The target is the pentacotripeptide-repeat region of a PRORP domain-containing protein.

Target sequence: MPRSCFWNAIIVGYVQEEEEVVAFSLFQRMNLDGVVPDEVSLASILSACGNIKVLDVGQQLHCLSVKLGLEPNLFAGSSLIDMYSKCGDIEDAQKIYSRMPERSVVSFNALIAGYAPKNIKEAISLIHEMLILGLKPSEITFVSIIDVCKGSAKVILACRSIVL

Starting antibody Fv, with each chain numbered sequentially: VH: QVQLVQSGAEVRKPGASVKVSCKASGDSFSVLRISWVRQAPGQGLEWMGGIIPLFNNANYAQAFQGRVTITANESTSTAYMELSSLRSEDTAIYYCARTQIGIPFFPYWGAGTLVTVSS VL: DIQMTQSPSTLSASIGDRVTITCRASEGIRNFLAWYQQKPGKAPKLLIYKASTLQSGAPSRFSGSGSGTDFTLTISSLQPDDFATYYCQQKNRLTYTFGGGTKLEIK

The two are predicted to dock like this:
């Protein structure tokens, strides 16, 4: 919506400045003014949820995303995966990932980061799936893995083979 | 530092309603969920429902659907629980409890509000 | 609503004992389970969340384990301060359910 462009710009700005609570308040004002959230609004506010790990807010925004038909949207859906991963609910992140009609480097990176500290083998498996689909891993893709690997020879070797 | 300060004890007759308040101190009131938990004498804990003040939209346990209303006022940092159609078995201590950043369970609790329902 | 079955309902133990309390969910709850301690006349106190994460300020003798449907709270060496009632609690989306409680008494 054209009306949402103004709100989105302000909300994105506050999220980028790490003023998440202000961003939440602005999102609420947008809704009370009758401006319907779009995929940009949801992506920004879901990013804020993940950054400060407020799972309950993220879960209510997930319900809103479904009501708006935006769960399968590449921006909103990837942001849901990222929010759940950061909040420690990797199972819900996986469910959304499995339901998305299209996957991106961003959605893979979010899921890989969520799995890496708890199940490094699954994180590495996701990198292989990413390559099979023809998606190029980014520096962010490998940072999550490398930080967890910390001197494990077998895991370091697996990470290096992916890079090469 | 978070403190949850609850309203005082209440006595009601069967069929009446009661409204208990919970004032939260500390930051982030709008995004941290406040829940209501009751405990009848000699009984266990029972989650009644909760609210995220930002959305002012509550979720309820099935057993309380239709009888409990949970609201929040951001300007006073206060949550409310109203229980209607009171019965003698509603005699209990009613706690408010709150989540924290990164903790989707209840690290913070009020001291409780005794509600007595008697004829 | 997911039902939580907690056992035993009452447990007698001596100082120094290793104590185990169990909680079973009616369906899978992943690791979204917490343990609380409650003393008479006091509000519950969070001990463990996400099945195994020890809450800040909780004694290290408390530990939690399990996933899916079966969960355990363990006190490695019982202290006088640990005689209380213990509750498990599950989270499923925006709803919660408590277990029935376990009263831990001096033998």
């Amino acid at each position: 919506m054209p009306r949402s462009c103004f709100w989105n710009a302000i909300i994105v700005g506050y999220v980028q400045e790490e003023e998440e609570v202000v961003a939440f308040s602005l999102f609420q004002r947008m809704n009370l003014d009758g401006v319907v959230p779009d995929e940009v609004s949801l992506a920004s506010i879901l990013s804020a949820c993940g950054n400060i790990k407020v799972l309950d807010v993220g879960q209510q925004l997930h319900c809103l995303s479904v009501k708006l038909g935006l769960e399968p949207n590449l921006f909103a859906g990837s942001s849901l995966i990222d929010m759940y991963s950061k909040c420690g609910d990797i199972e819900d992140a996986q469910k959304i990932y499995s339901r998305m009609p299209e996957r991106s480097v961003v959605s893979f990176n979010a899921l890989i980061a969520g799995y890496a500290p708890k199940n490094i083998k699954e994180a590495i498996s996701l990198i292989h799936e990413m390559l099979i689909l023809g998606l190029k891993p980014s520096e962010i893709t490998f940072v999550s893995i490398i930080d967890v690997c910390k001197g494990s020879a077998k895991v370091i070797l697996a990470c290096r083979s992916i890079v090469l | 530092q978070v403190q949850l300060v609850q309203s005082g004890a209440e006595v009601r007759k069967p069929g009446a309603s009661v409204k208990v308040s919970c004032k939260a101190s500390g930051d982030s009131f709008s995004v941290l969920r406040i829940s209501w938990v009751r405990q009848a004498p000699g009984q266990g804990l029972e989650w009644m429902g909760g609210i995220i003040p930002l959305f002012n939209n509550a979720n309820y346990a099935q057993a309380f659907q239709g009888r409990v209303t949970i609201t929040a006022n951001e300007s006073t940092s206060t949550a409310y629980m109203e229980l209607s159609s009171l019965r003698s078995e509603d005699t209990a201590i009613y706690y408010c409890a709150r989540t924290q950043i990164g903790i989707p369970f209840f690290p913070y609790w009020g001291a409780g509000t005794l509600v007595t329902v008697s004829s | 609503d997911i039902q939580m079955t907690q056992s035993p309902s009452t447990l007698s133990a001596s100082i120094g004992d290793r104590v185990t309390i169990t909680c079973r969910a009616s369906e899978g709850i992943r690791n979204f389970l917490a343990w609380y301690q409650q003393k008479p006349g006091k509000a519950p106190k969070l001990l463990i969340y996400k099945a195994s994460t020890l809450q800040s300020g909780a004694p290290s003798r408390f530990s939690g384990s399990g996933s899916g449907t079966d969960f355990t709270l363990t006190i490695s060496s019982l202290q006088p301060d640990d005689f209380a009632t213990y509750y498990c609690q599950q989270k499923n989306r925006l709803t919660y359910t408590f277990g029935g409680g376990t009263k831990l008494e001096i033998k």

All structures and binding effects here are computed predictions; none is measured.

## Heavy-chain position 30

Heavy-chain Ser30, in CDR-H1, has no lasting contact with the target. Does changing serine 30 to lysine give worse predicted binding than the starting design?

No, it's better, and the change is kept. Lys30 lies against target Ser25 and hydrogen-bonds to Gln28, probably because its length spans a gap that serine cannot.

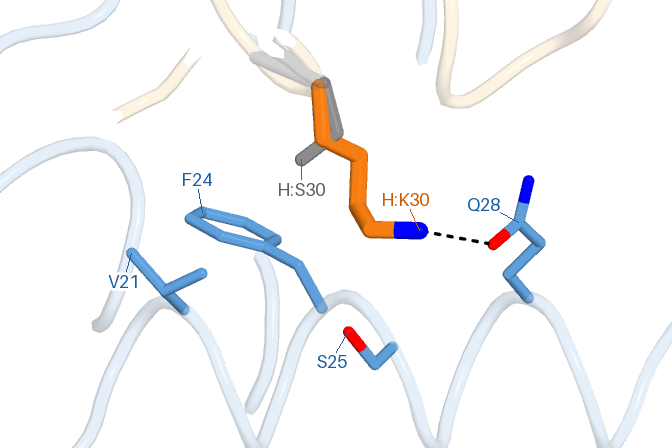
Heavy-chain serine 30 to lysine near target Phe24, Ser25 and Gln28, with the old side chain gray, the new one orange and target residues blue. Only one of the repeated predictions is pictured each time, with dashes for its possible hydrogen bonds; only those that persist from model to model count as bonds in the text.

## Light-chain position 93

Light-chain Arg93, in CDR-L3, hydrogen-bonds to target Tyr84. How does arginine 93 to phenylalanine look?

Promising: predicted binding improves, and this change also carries forward. The ring rests on target Gln59 and Cys63. Covering this helical surface seems worth more than the lost polar contact.

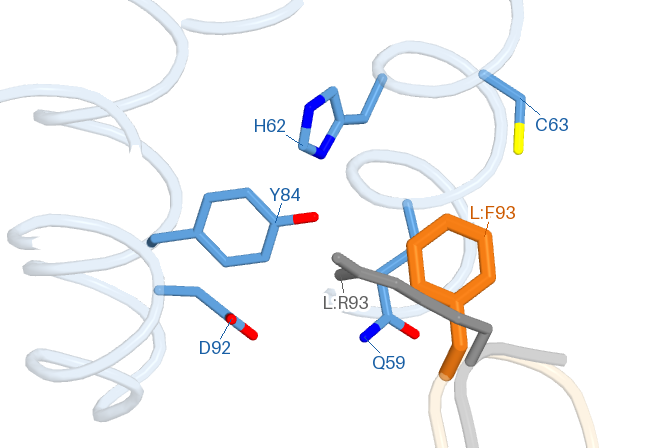
Light-chain arginine 93 to phenylalanine, with target Gln59, Cys63 and Tyr84.

## Light-chain position 30

Light-chain Arg30 forms salt bridges with target Asp89 and Asp92, touches Glu91 and sits near the like-charged Lys95. Does arginine 30 to leucine weaken or strengthen predicted binding?

It weakens it. Leucine keeps only the contact with target Glu91, so this acidic patch apparently wants a positive partner.

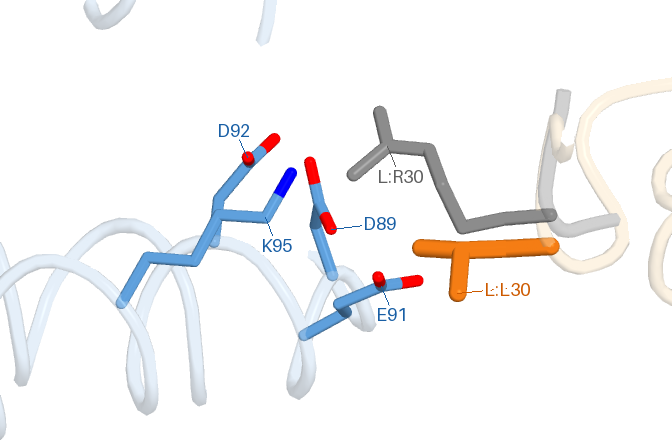
Light-chain arginine 30 to leucine, with target Asp89, Glu91, Asp92 and Lys95.

## Heavy-chain position 57

Heavy-chain Asn57, in CDR-H2, only grazes target Gln60. With asparagine 57 to glutamine, is the antibody expected to bind less well than the best design so far?

No, about as well, and Asn57 stays. The longer amide still just brushes target Gln60.

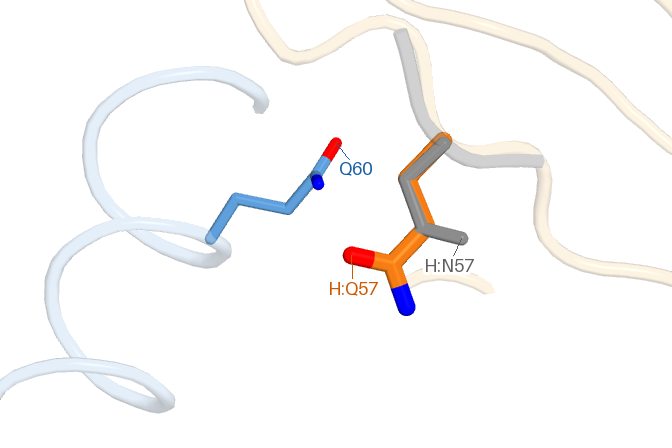
Heavy-chain asparagine 57 to glutamine, with target Gln60.

## Heavy-chain position 54

Heavy-chain Leu54 nestles against target Phe24 and Gln28, and its backbone hydrogen-bonds to Gln28. Should I prioritize leucine 54 to arginine?

No, predicted binding falls sharply. Arg54 hydrogen-bonds to target Ser25, but the antibody shifts. Heavy-chain Lys30 loses its contacts and heavy-chain Phe55 leaves target Gln60. A long, charged side chain likely suits the Phe24 surface poorly.

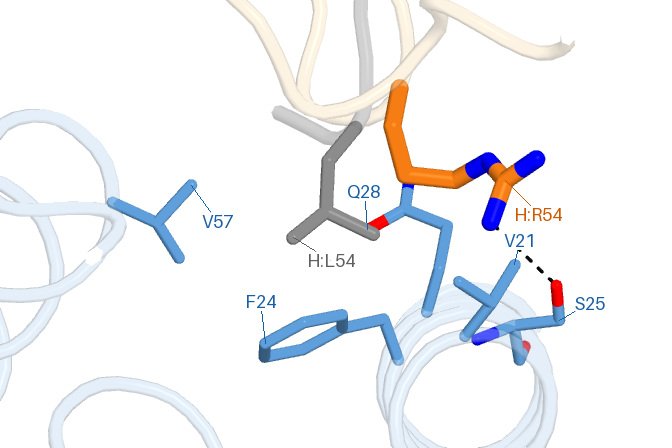
Heavy-chain leucine 54 to arginine, with target Phe24, Ser25 and Gln28.

## Heavy-chain position 33

Heavy-chain Arg33 lies against target Asp56 in a salt bridge. Does arginine 33 to histidine give worse predicted binding than the best design so far?

Yes, worse. Histidine still touches and hydrogen-bonds to target Asp56, but it is mostly uncharged, and losing the salt bridge is the likely cost.

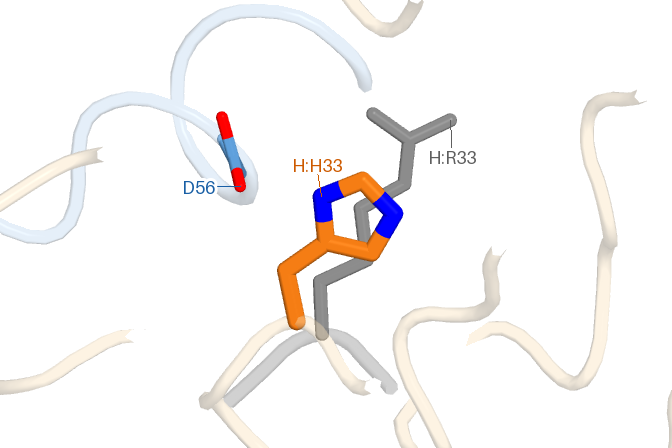
Heavy-chain arginine 33 to histidine, with target Asp56.

## Heavy-chain position 102

Heavy-chain Gly102, in CDR-H3, makes a backbone-to-backbone hydrogen bond with target Lys53. How does glycine 102 to tryptophan look?

Very poor: predicted binding deteriorates greatly, and the antibody cannot be placed reliably on the target. There are no trustworthy new contacts to read, but such a close backbone approach may leave no room for a bulky ring.

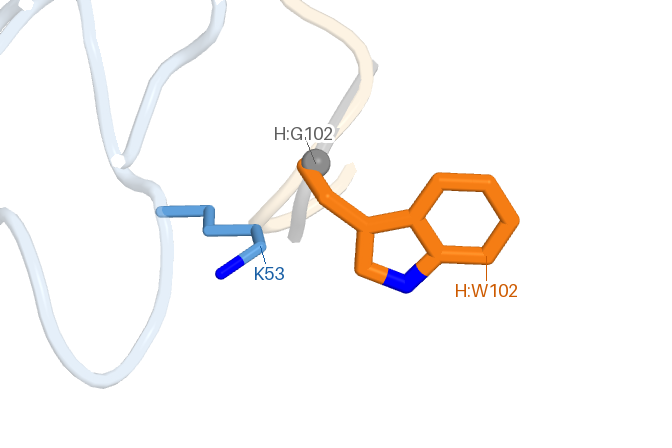
Heavy-chain glycine 102 to tryptophan near target Lys53, with the variant laid onto the earlier design's pose.

## Heavy-chain position 54 again

Heavy-chain Leu54 sits against target Phe24 and Gln28. Does leucine 54 to lysine weaken or strengthen predicted binding?

It weakens it greatly. The antibody adopts a different pose, in which Lys54 finds no stable partner. Together with the arginine result, this suggests that the site prefers a nonpolar side chain to a long, positive one.

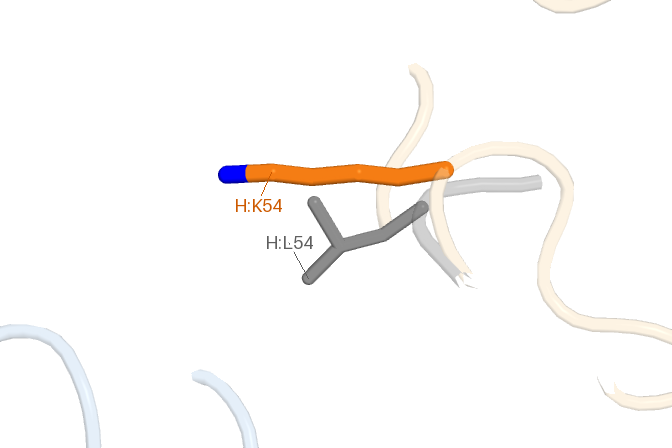
Heavy-chain leucine 54 to lysine, with the old binder laid onto the new pose and no target residue close enough to draw.

## Heavy-chain position 59

Heavy-chain Asn59 hydrogen-bonds to target Gln60 in some models but only skims it in this comparison. With asparagine 59 to serine, is the antibody expected to bind less well?

No, about as well, and Asn59 stays. Serine makes no consistent contact, which suggests the link to target Gln60 contributes little.

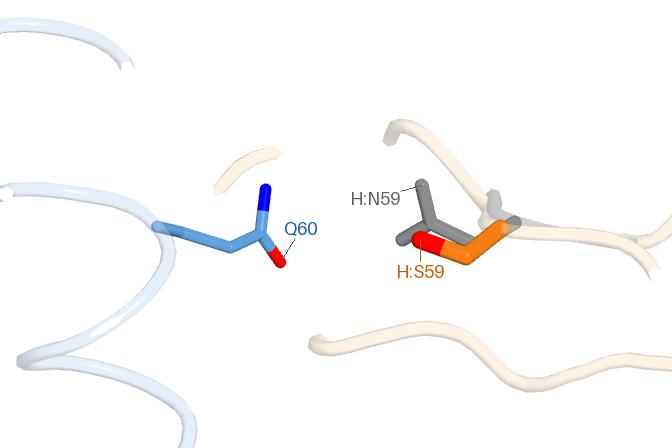
Heavy-chain asparagine 59 to serine, with target Gln60.

## Heavy-chain position 57 again

Heavy-chain Asn57 makes only glancing contact with target Gln60. Should I prioritize asparagine 57 to glycine?

There is no particular reason to, as predicted binding is essentially unchanged, and the change is not kept. Glycine also grazes target Gln60, so the amide appears dispensable.

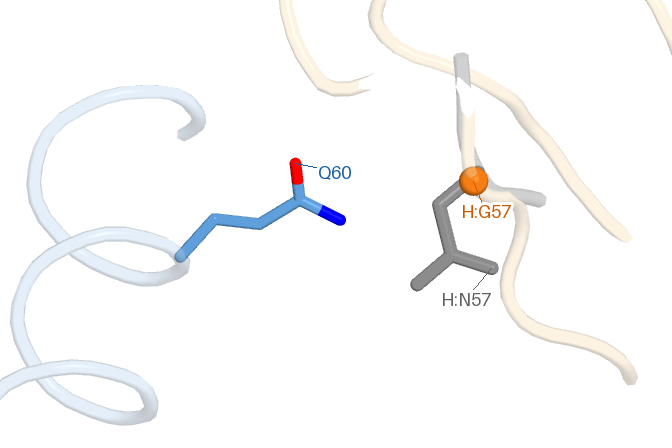
Heavy-chain asparagine 57 to glycine, with target Gln60.

## Heavy-chain position 101

Heavy-chain Ile101, in CDR-H3, lightly brushes target Ile52, Lys53 and Val54. Does isoleucine 101 to phenylalanine give worse predicted binding than the best design so far?

No, it's better, and the change is kept. Phe101 settles against target Ile52 and Val54. The larger ring probably fills space beside these hydrophobic residues that isoleucine leaves open.

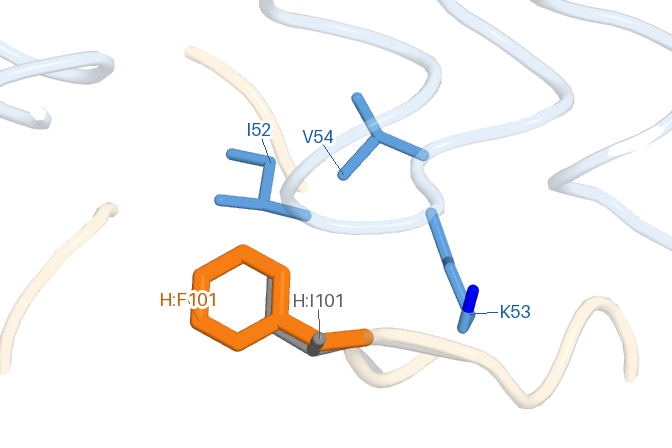
Heavy-chain isoleucine 101 to phenylalanine, with target Ile52, Lys53 and Val54.

## Heavy-chain position 55

Heavy-chain Phe55 lies on target Val57, Gln60 and Leu61. How does phenylalanine 55 to tyrosine look?

Poor: predicted binding deteriorates. Tyr55 keeps target Val57 but trades Gln60 and Leu61 for Gln28, while heavy-chain Lys30 and Leu54 lose their hydrogen bonds to Gln28. The hydroxyl may fit this largely nonpolar site badly, displacing the ring and unsettling its neighbors.

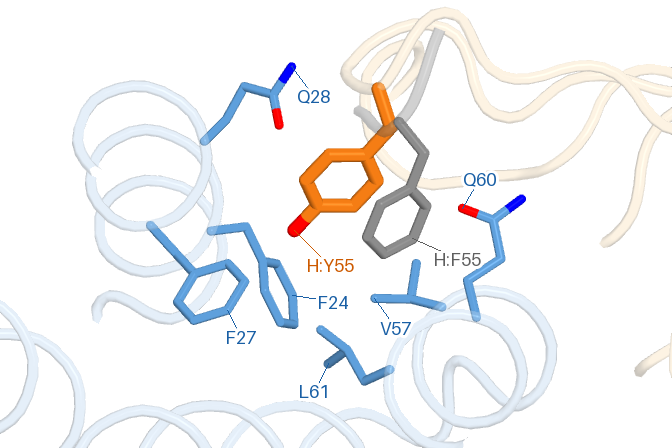
Heavy-chain phenylalanine 55 to tyrosine, with target Gln28, Val57, Gln60 and Leu61.

## Heavy-chain position 32

Heavy-chain Leu32 scarcely reaches target Val54. Does leucine 32 to valine weaken or strengthen predicted binding?

Neither; it holds steady, and Leu32 stays. The shorter valine has no regular target contact, and light-chain Arg30 loses a salt bridge to target Glu91. Neither loss seems to matter much.

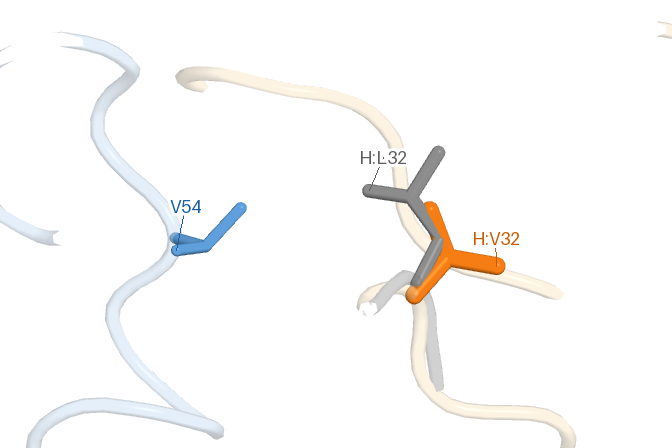
Heavy-chain leucine 32 to valine, with target Val54.

## Heavy-chain position 31

Heavy-chain Val31 rests against target Phe24. With valine 31 to phenylalanine, is the antibody expected to bind less well than the best design so far?

Yes, less well. The ring keeps target Phe24 and adds Val21, while heavy-chain Lys30 switches from lying against target Ser25 to hydrogen-bonding with it. The contacts do not clearly explain the decline, though crowding is possible.

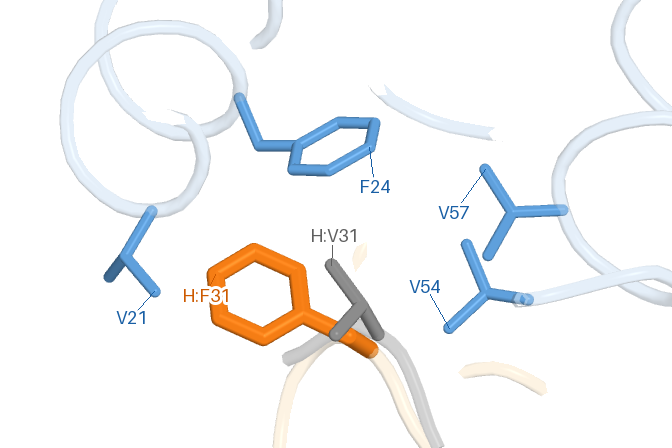
Heavy-chain valine 31 to phenylalanine, with target Val21 and Phe24.

## Heavy-chain position 104

Heavy-chain Pro104 touches target Leu55. Should I prioritize proline 104 to tyrosine?

Not especially: predicted binding is about the same, and Pro104 stays. Tyrosine keeps target Leu55, reaches Cys87 and hydrogen-bonds to its backbone. Why these additions bring no gain is unclear, but losing proline's rigidity might offset them.

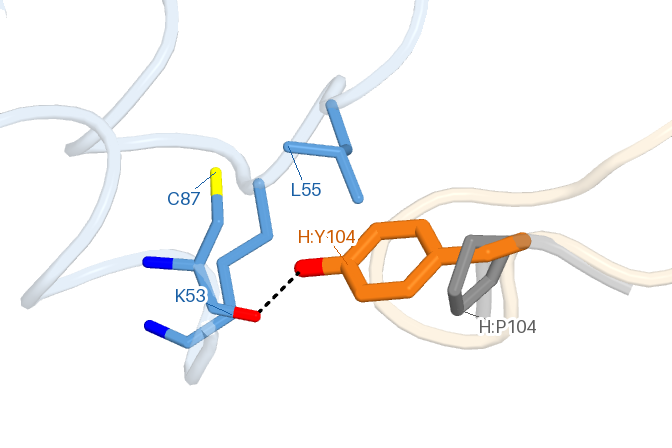
Heavy-chain proline 104 to tyrosine, with target Leu55 and Cys87.

## Heavy-chain position 57 revisited

Heavy-chain Asn57 sits at the fringe of target Gln60. Does asparagine 57 to leucine give worse predicted binding than the best design so far?

No, they're comparable, and the change is not kept. Leucine only skims target Gln60, as glutamine and glycine do, so this position seems too peripheral for its chemistry to count.

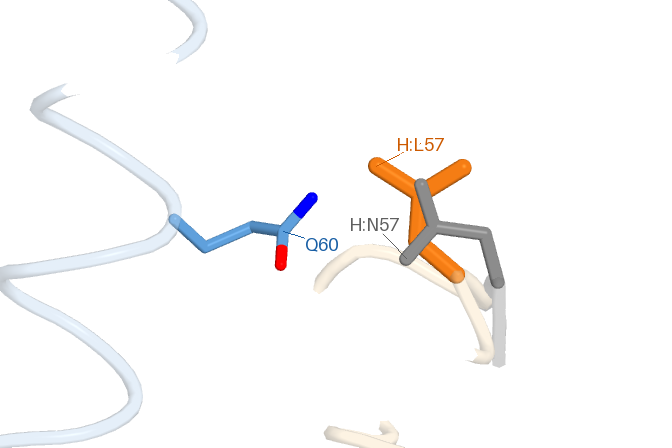
Heavy-chain asparagine 57 to leucine, with target Gln60.

## Which design is best overall?

The best design combines heavy-chain serine 30 to lysine, light-chain arginine 93 to phenylalanine and heavy-chain isoleucine 101 to phenylalanine. It is predicted to bind far better than the starting design, with a confidently modelled interface.

Its sequence: VH: QVQLVQSGAEVRKPGASVKVSCKASGDSFKVLRISWVRQAPGQGLEWMGGIIPLFNNANYAQAFQGRVTITANESTSTAYMELSSLRSEDTAIYYCARTQFGIPFFPYWGAGTLVTVSS VL: DIQMTQSPSTLSASIGDRVTITCRASEGIRNFLAWYQQKPGKAPKLLIYKASTLQSGAPSRFSGSGSGTDFTLTISSLQPDDFATYYCQQKNFLTYTFGGGTKLEIK

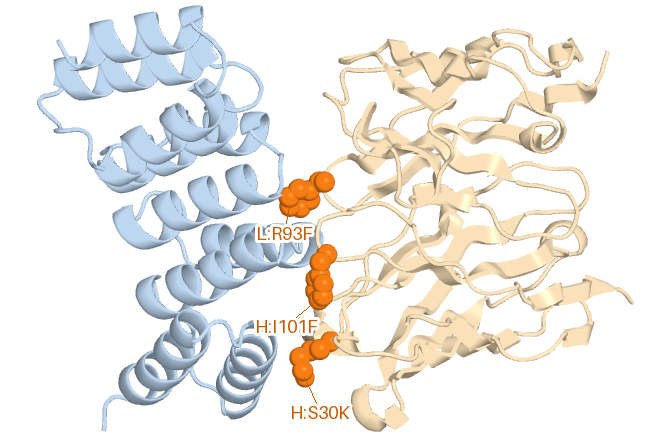
The whole final complex, with the target pale blue, the binder pale orange and the side chains that differ from the start as orange spheres.

## What does this target want from a binder?

The predictions favor nonpolar side chains that fit: heavy-chain Leu54 on target Phe24, heavy-chain Phe55 on target Val57 and Leu61, heavy-chain Phe101 on target Ile52 and Val54, and light-chain Phe93 on target Gln59 and Cys63.

They also favor positive charges opposite the acidic residues, with heavy-chain Arg33 at target Asp56 and light-chain Arg30 at target Asp89 and Asp92. Heavy-chain position 30 benefits from lysine's reach to target Ser25 and Gln28, and heavy-chain Gly102 allows a close backbone approach to target Lys53.

The changes tried at heavy-chain positions 32, 57, 59 and 104 make little predicted difference. The predictions argue against removing either arginine's charge, adding a hydroxyl to heavy-chain Phe55 or putting a ring at heavy-chain position 31. Most strongly, they disfavor a long, positive side chain at heavy-chain position 54 and a bulky one at heavy-chain position 102.